Q: The target is a DUF559 domain-containing protein from Alphaproteobacteria. Its site mixes charged side chains with hydrophobic ones across helices and a strand, so a binder has to cover greasy surface without leaving buried charges unpaired. How does a nanobody manage that, starting from these sequences?

Target: MSRIAVARRLRRDQTHAEARLWTLVRGRRLADAKFRRQVPIGRYVADFVCLEARLIIEIDGGAHDAEEAQLKDLERTAVLESFGYHLIRFSNGQVLNAPGEVCDVIVATLRAARA

Starting nanobody: EVQLLESGGGEVQPGGSLRLSCAASGFTFRMKTMSWYRQAPGKQREWVSYINFAGGTSYAESVKGRFTISRDNAKNTLYLQMSSLRAEDTAVYYCAKLAYYNGDFGNERYYDVWGQGTLVTVKP

Predicted complex (target, then binder):
Amino acid sequence: MSRIAVARRLRRDQTHAEARLWTLVRGRRLADAKFRRQVPIGRYVADFVCLEARLIIEIDGGAHDAEEAQLKDLERTAVLESFGYHLIRFSNGQVLNAPGEVCDVIVATLRAARA
Amino acid sequence: EVQLLESGGGEVQPGGSLRLSCAASGFTFRMKTMSWYRQAPGKQREWVSYINFAGGTSYAESVKGRFTISRDNAKNTLYLQMSSLRAEDTAVYYCAKLAYYNGDFGNERYYDVWGQGTLVTVKP
């Protein structure tokens, strides 16, 4: 599979995963939490945010196995946490193939934040 | 400032027990997955156990049934109860904080804060 074809598939999977995650969390469906999309926080734009719980959910496209990408994820996390947020990440595959598990993690994280 | 401080190490006879503690500060402890790692002299650091923010636990095969990880969120403290200790358990034990949930507990590069370690010596 060519690099162009791999990139197109990754972009498509991320779009599907983002839409799927939105359907799981919108309308206070999980633990009565209100999520918003594409929320600016500092110099970053967070994918999904529950402001009440200060919880950020991001979908990681799965192409971030390289050490440099992991270091950027850690820097992004440290900055977002300096604004008082807690961050969790899921892969495209987790959201598309195991949405029940994704919901369980989100609910558990919301409960920990509200304690 | 995020800090982790281990304590409870020492010398023990084979078959003995020790309890390690890790005092955490500077972050919301109850929301983080925490791990113990260990490093024996001349060896690479190896994962021992984790406990996630929901209380789920997992252990390296070499310590299953002998070690128990636990946490006290009210005291911001992580514990490792070690029993049936063997010479091969001799190591410096480290407490580590996972930076964020991502489902990959084995990649130590996602552990962003580490304690200085506490030495456990099991006498031959």

A: The structures and every rise or fall in binding are computed predictions, unconfirmed by measurement. Numbering runs sequentially along each chain, with no antibody scheme. At the start, the binder's CDR1 reaches target E81, H86 and the region around A112, while CDR2 rests on target A108 and T109. CDR3 spans the helix bearing target D73 and the strand bearing target R89.

Q: What does A99L+G103N do in the binder's CDR3?

A: Computed binding stays about level. Binder A99 only grazes the target helix, whereas leucine settles against target L74 and T77, and N103 finds target Q94. However, binder R109 loses its salt bridge and packing with target E67, and binder Y110 leaves target Q70. Gains and losses may cancel, and the start remains the running best.

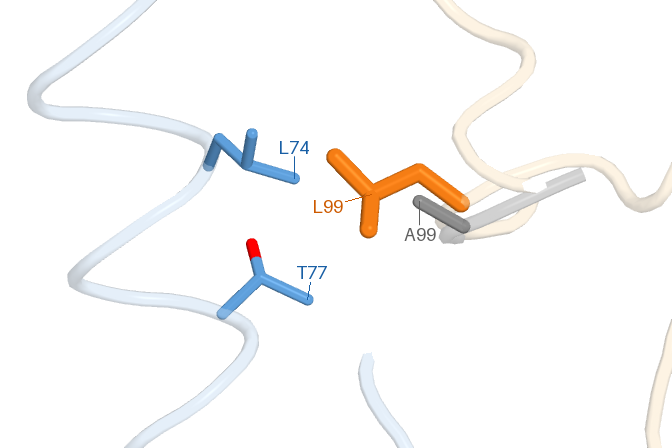
A99L is shown beside target L74 and T77, with the old side chain gray, the new one orange and target residues blue. Dashes in these pictures mark polar contacts in a single prediction; the text follows the consensus of the predictions, so the two can differ.

Q: And A99R at the same spot?

A: Predicted affinity is lower. The arginine lies against target L74 and T77, hydrogen-bonds to Q70 and forms a salt bridge with D73. Binder R109 and Y110 lose the same contacts as before, and the new bonds may not repay both that and the cost of stripping water from a charge.

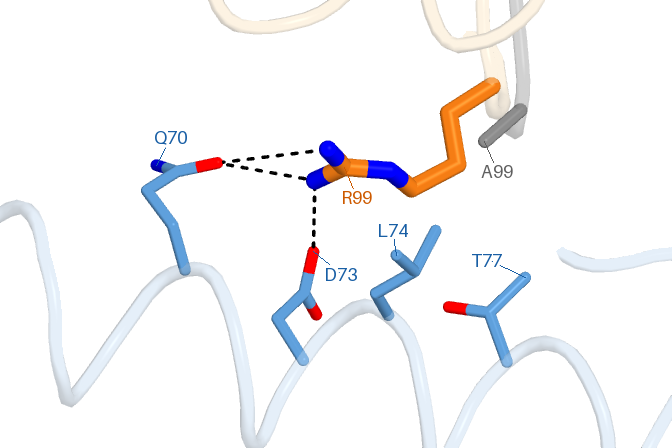
A99R is shown with target Q70, D73, L74 and T77.

Q: How about F105L, farther along CDR3?

A: It leaves computed binding essentially unchanged and is not kept. Neither side chain holds a lasting contact with the target, which probably explains the indifference.

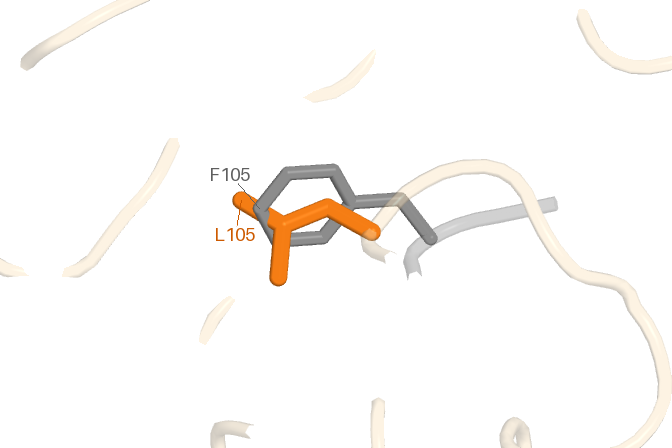
F105L is shown with no target residue near enough to draw.

Q: What comes of K32T+Y101F+Y110F?

A: This variant is predicted to bind far more weakly, and it cannot be placed reliably on the target. Threonine removes the CDR1 charge that pairs with target E81. In CDR3, Y101 sits on target I88, F90 and V105, and Y110 on target Q70, and both lose their hydroxyls. The trial cannot apportion the blame.

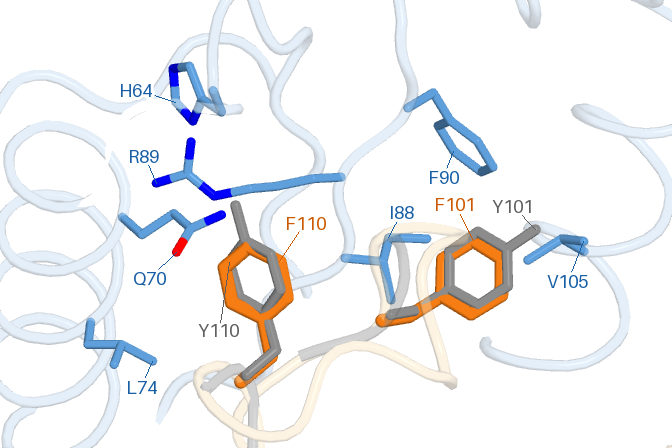
Y101F and Y110F are shown with target residues including Q70, I88, F90 and V105.

Q: How does M31H+Y100E+Y101W fare?

A: Computed binding goes down sharply, leaving no trustworthy model of the complex. Binder Y100 hydrogen-bonds to target D73, so glutamate there could set acid against acid. Histidine also replaces a flexible methionine lying on target H86, A112 and A113, and tryptophan adds bulk beside the target strand. Any of these could contribute.

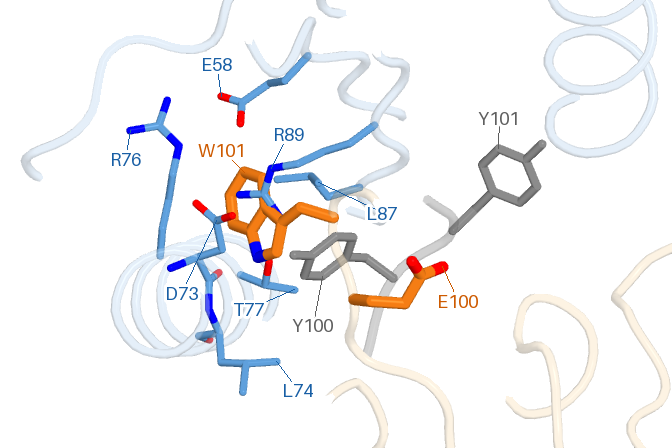
Y101W and Y100E, laid onto the earlier design's pose, are shown with target residues including D73, T77, L87 and R89.

Q: What about A54I+N102Q?

A: The pair is inferior by the score. In CDR2, isoleucine turns a glancing touch on target A108 into real packing. In CDR3, N102 brushes target R89 and Q94, while glutamine brushes only R89. These contacts do not explain the decline.

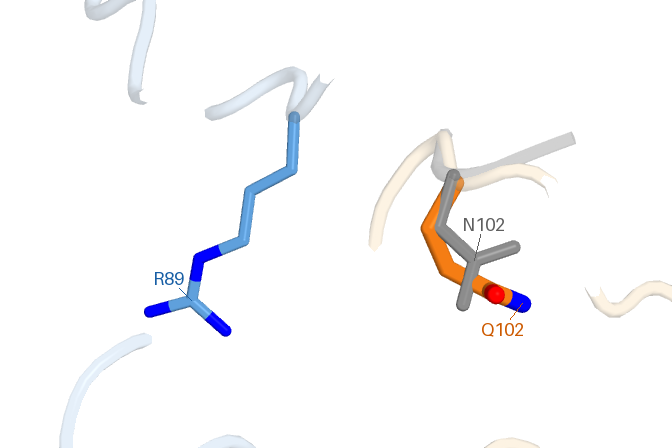
N102Q is shown near target R89.

Q: What happens with K32L alone?

A: It is predicted to impair binding. The binder's salt bridge to target E81 disappears, and leucine finds no steady partner in its place. That suggests the lysine's charge and reach are useful here.

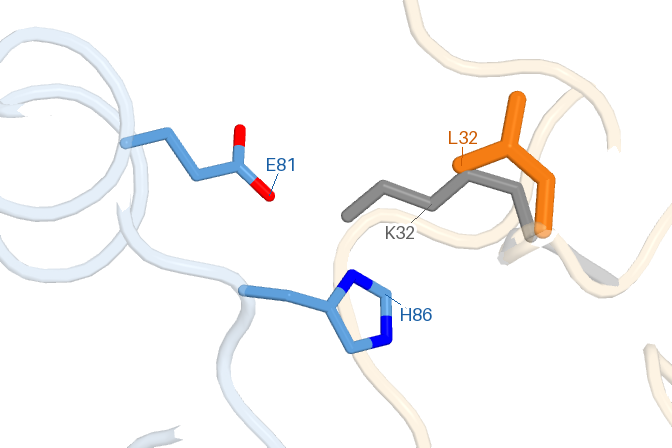
K32L is shown with target E81 and H86.

Q: And A99L+G103N+G106K?

A: Predicted affinity is higher, and this becomes the running best. L99 again rests on target L74 and T77, and N103 on target Q94. Since those replacements together were neutral, G106K appears to tip the balance in their company, although it has no stable target contact. Binder R109 and Y110 still lose packing, but this time the salt bridge from R109 to target E67 survives. Replacing a flexible glycine might help shape the loop.

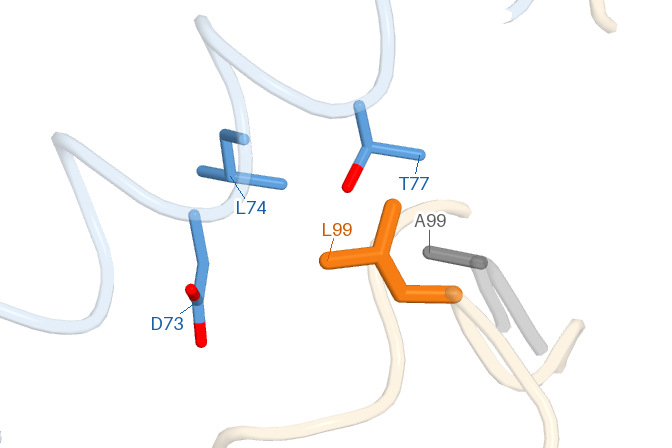
A99L is shown with target D73, L74 and T77.

Q: On that background, what does N102Y do?

A: It is predicted to impair binding severely. The binder's asparagine only skims target R89, and with tyrosine no dependable bound arrangement emerges. A large ring may not fit here, even though the original contact is light.

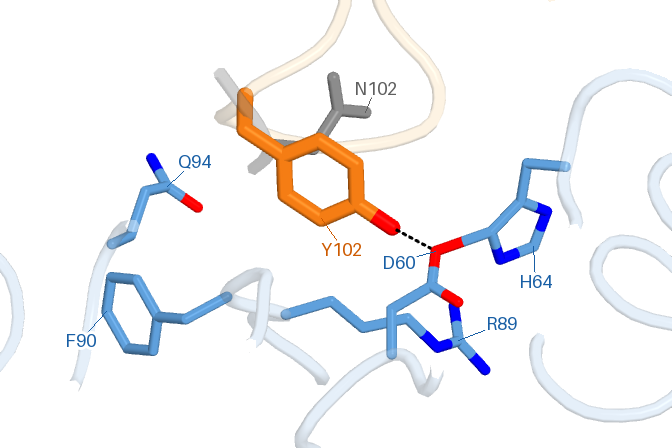
N102Y is shown with target D60, H64, R89, F90 and Q94.

Q: What about R30Y in CDR1?

A: Computed binding goes down. Arginine donates a hydrogen bond to the backbone of target A112, whereas tyrosine simply leans on that residue. Binder R109 picks up packing with target D65, but the lost hydrogen bond seems to matter more.

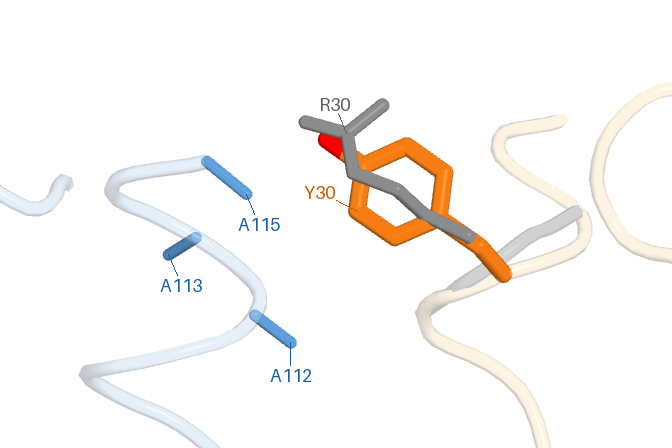
R30Y is shown with target A112, A113 and A115.

Q: How does A54G+G56S in CDR2 turn out?

A: It is superior by the score, so both replacements join the running best. Binder position 54 just grazes target A108 before and after, and position 56 has no steady contact either way. The contacts offer no explanation, though moving the glycine could change which shapes the loop prefers.

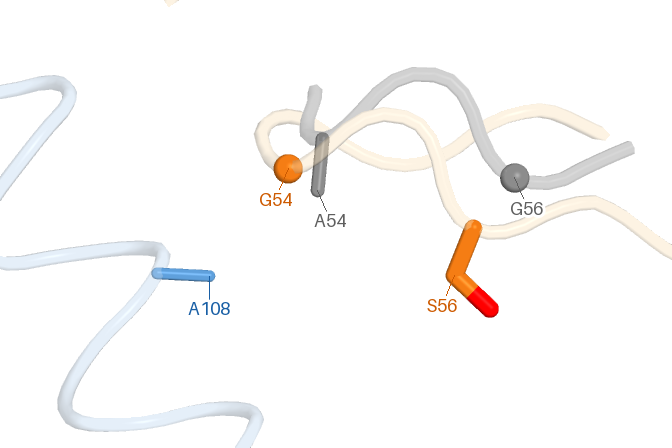
A54G and G56S are shown with target A108.

Q: What follows from M31R+Y100M?

A: Predicted affinity is much lower. R31 keeps the packing on target H86, A112 and A113 and adds hydrogen bonds to H86 and the backbone of target A53. Binder R30 and Y110 also gain contacts, with target A115 and D73 respectively. M100 still covers target D73, L87 and R89 but lacks the tyrosine's hydrogen bonds to D73 and R89. That loss, or partly burying the new charge, may outweigh all the gains.

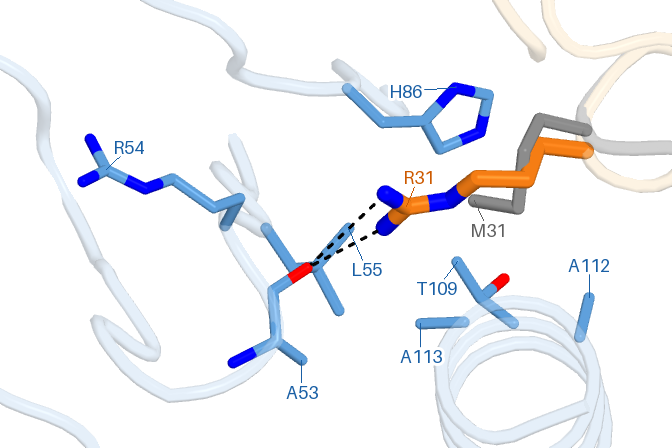
M31R is shown with target residues including A53, H86, A112 and A113.

Q: And M31N+F53L?

A: This design is far inferior by the score. The shorter, polar N31 keeps target H86 but lets go of A112 and A113. In CDR2, leucine retains target T109 and trades V105 and A108 for A112. Reduced hydrophobic cover is a plausible cause, but neither replacement is isolated.

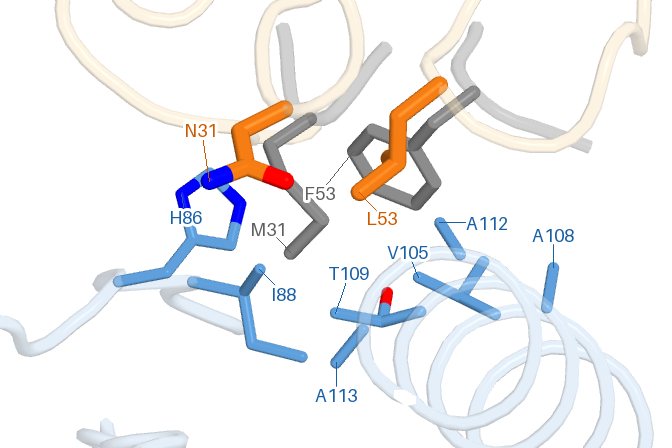
F53L and M31N are shown with target residues including H86, V105, T109 and A112.

Q: What does K32L do on the present running best?

A: Here computed binding goes down steeply. Once more the salt bridge to target E81 is lost, and leucine makes no lasting contact. A penalty in both backgrounds strengthens the case for this charge pair.

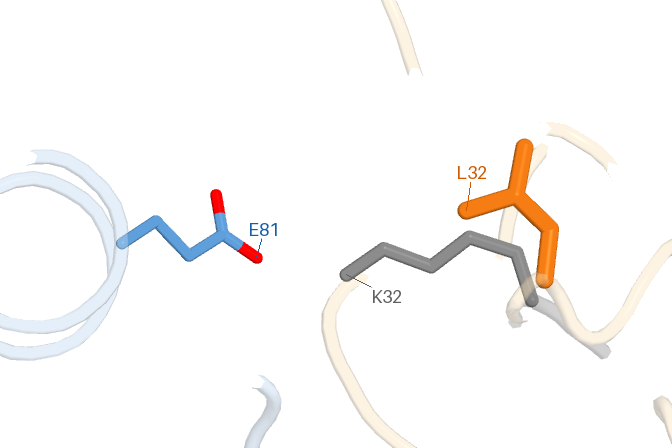
K32L is shown beside target E81.

Q: How about Y100N+R109H in CDR3?

A: It is predicted to bind much more weakly, and its position on the target becomes uncertain. Asparagine is probably too short to span target D73, L87 and R89 as tyrosine does. Histidine may also disturb the hold that binder R109 has on target Q70, so the cause could lie with either.

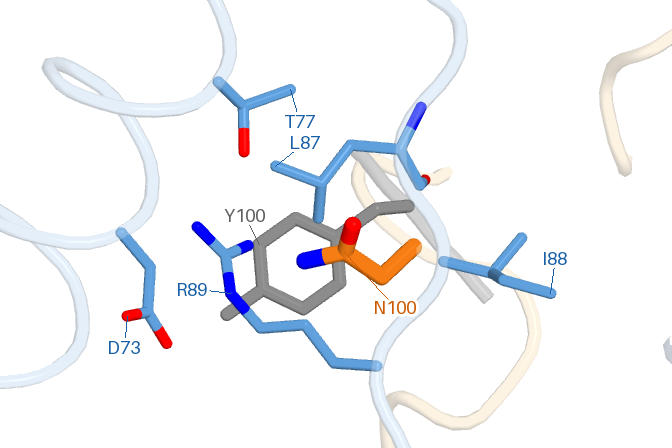
Y100N is shown with target D73, T77, L87, I88 and R89.

Q: What does F53I do in CDR2?

A: It is predicted to improve binding and is carried forward. Phenylalanine touches target V105, A108 and T109, while isoleucine keeps only T109. Meanwhile, binder Y101 gains a hydrogen bond to target Q94. The smaller branched side chain may let CDR3 settle more favorably.

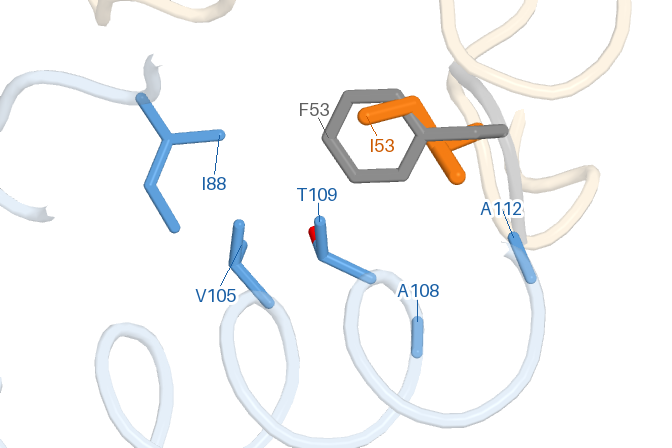
F53I is shown with target I88, V105, A108, T109 and A112.

Q: Which design is best overall?

A: It carries F53I+A54G+G56S+A99L+G103N+G106K. Its interface is modelled with confidence, and it is predicted to bind far more tightly than the start.

Final nanobody: EVQLLESGGGEVQPGGSLRLSCAASGFTFRMKTMSWYRQAPGKQREWVSYINIGGSTSYAESVKGRFTISRDNAKNTLYLQMSSLRAEDTAVYYCAKLLYYNNDFKNERYYDVWGQGTLVTVKP

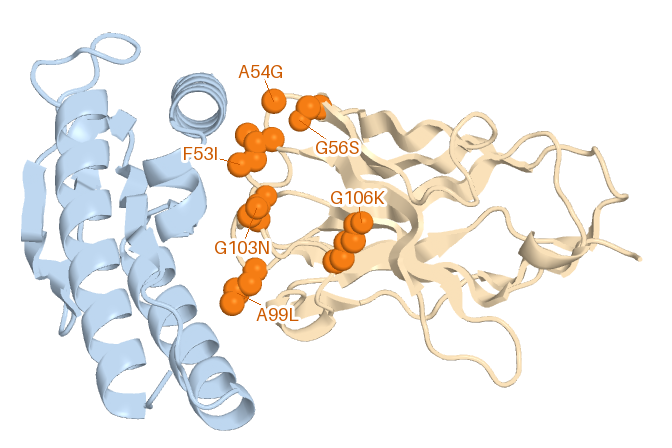
The whole final complex is shown with the target pale blue, the binder pale orange and side chains that differ from the start as orange spheres.

Q: So what does this target want from a binder?

A: The predictions favor a CDR3 built around tyrosines. Binder Y100 both packs against and hydrogen-bonds to target D73 and R89. Binder Y101 covers target I88, F90 and V105, pairs backbones with R89 and bonds to Q94. Every trial altering either tyrosine fares much worse, though always with other replacements present.

In CDR1, they favor a positive K32 facing target E81, a hydrogen-bond donor at 30 for the backbone of target A112, and probably a flexible hydrophobic residue at 31. In CDR2, isoleucine outdoes phenylalanine at 53, beside target T109, and G54 with S56 helps as a pair. Binder L99 on target L74 and T77, with N103 on target Q94, brings a predicted gain only once K106 joins them.

They disfavor arginine at binder position 99, tyrosine at 30 or 102, and losing the charge at 32. Extra contacts alone are a poor guide, since several variants add them while their predicted affinity falls.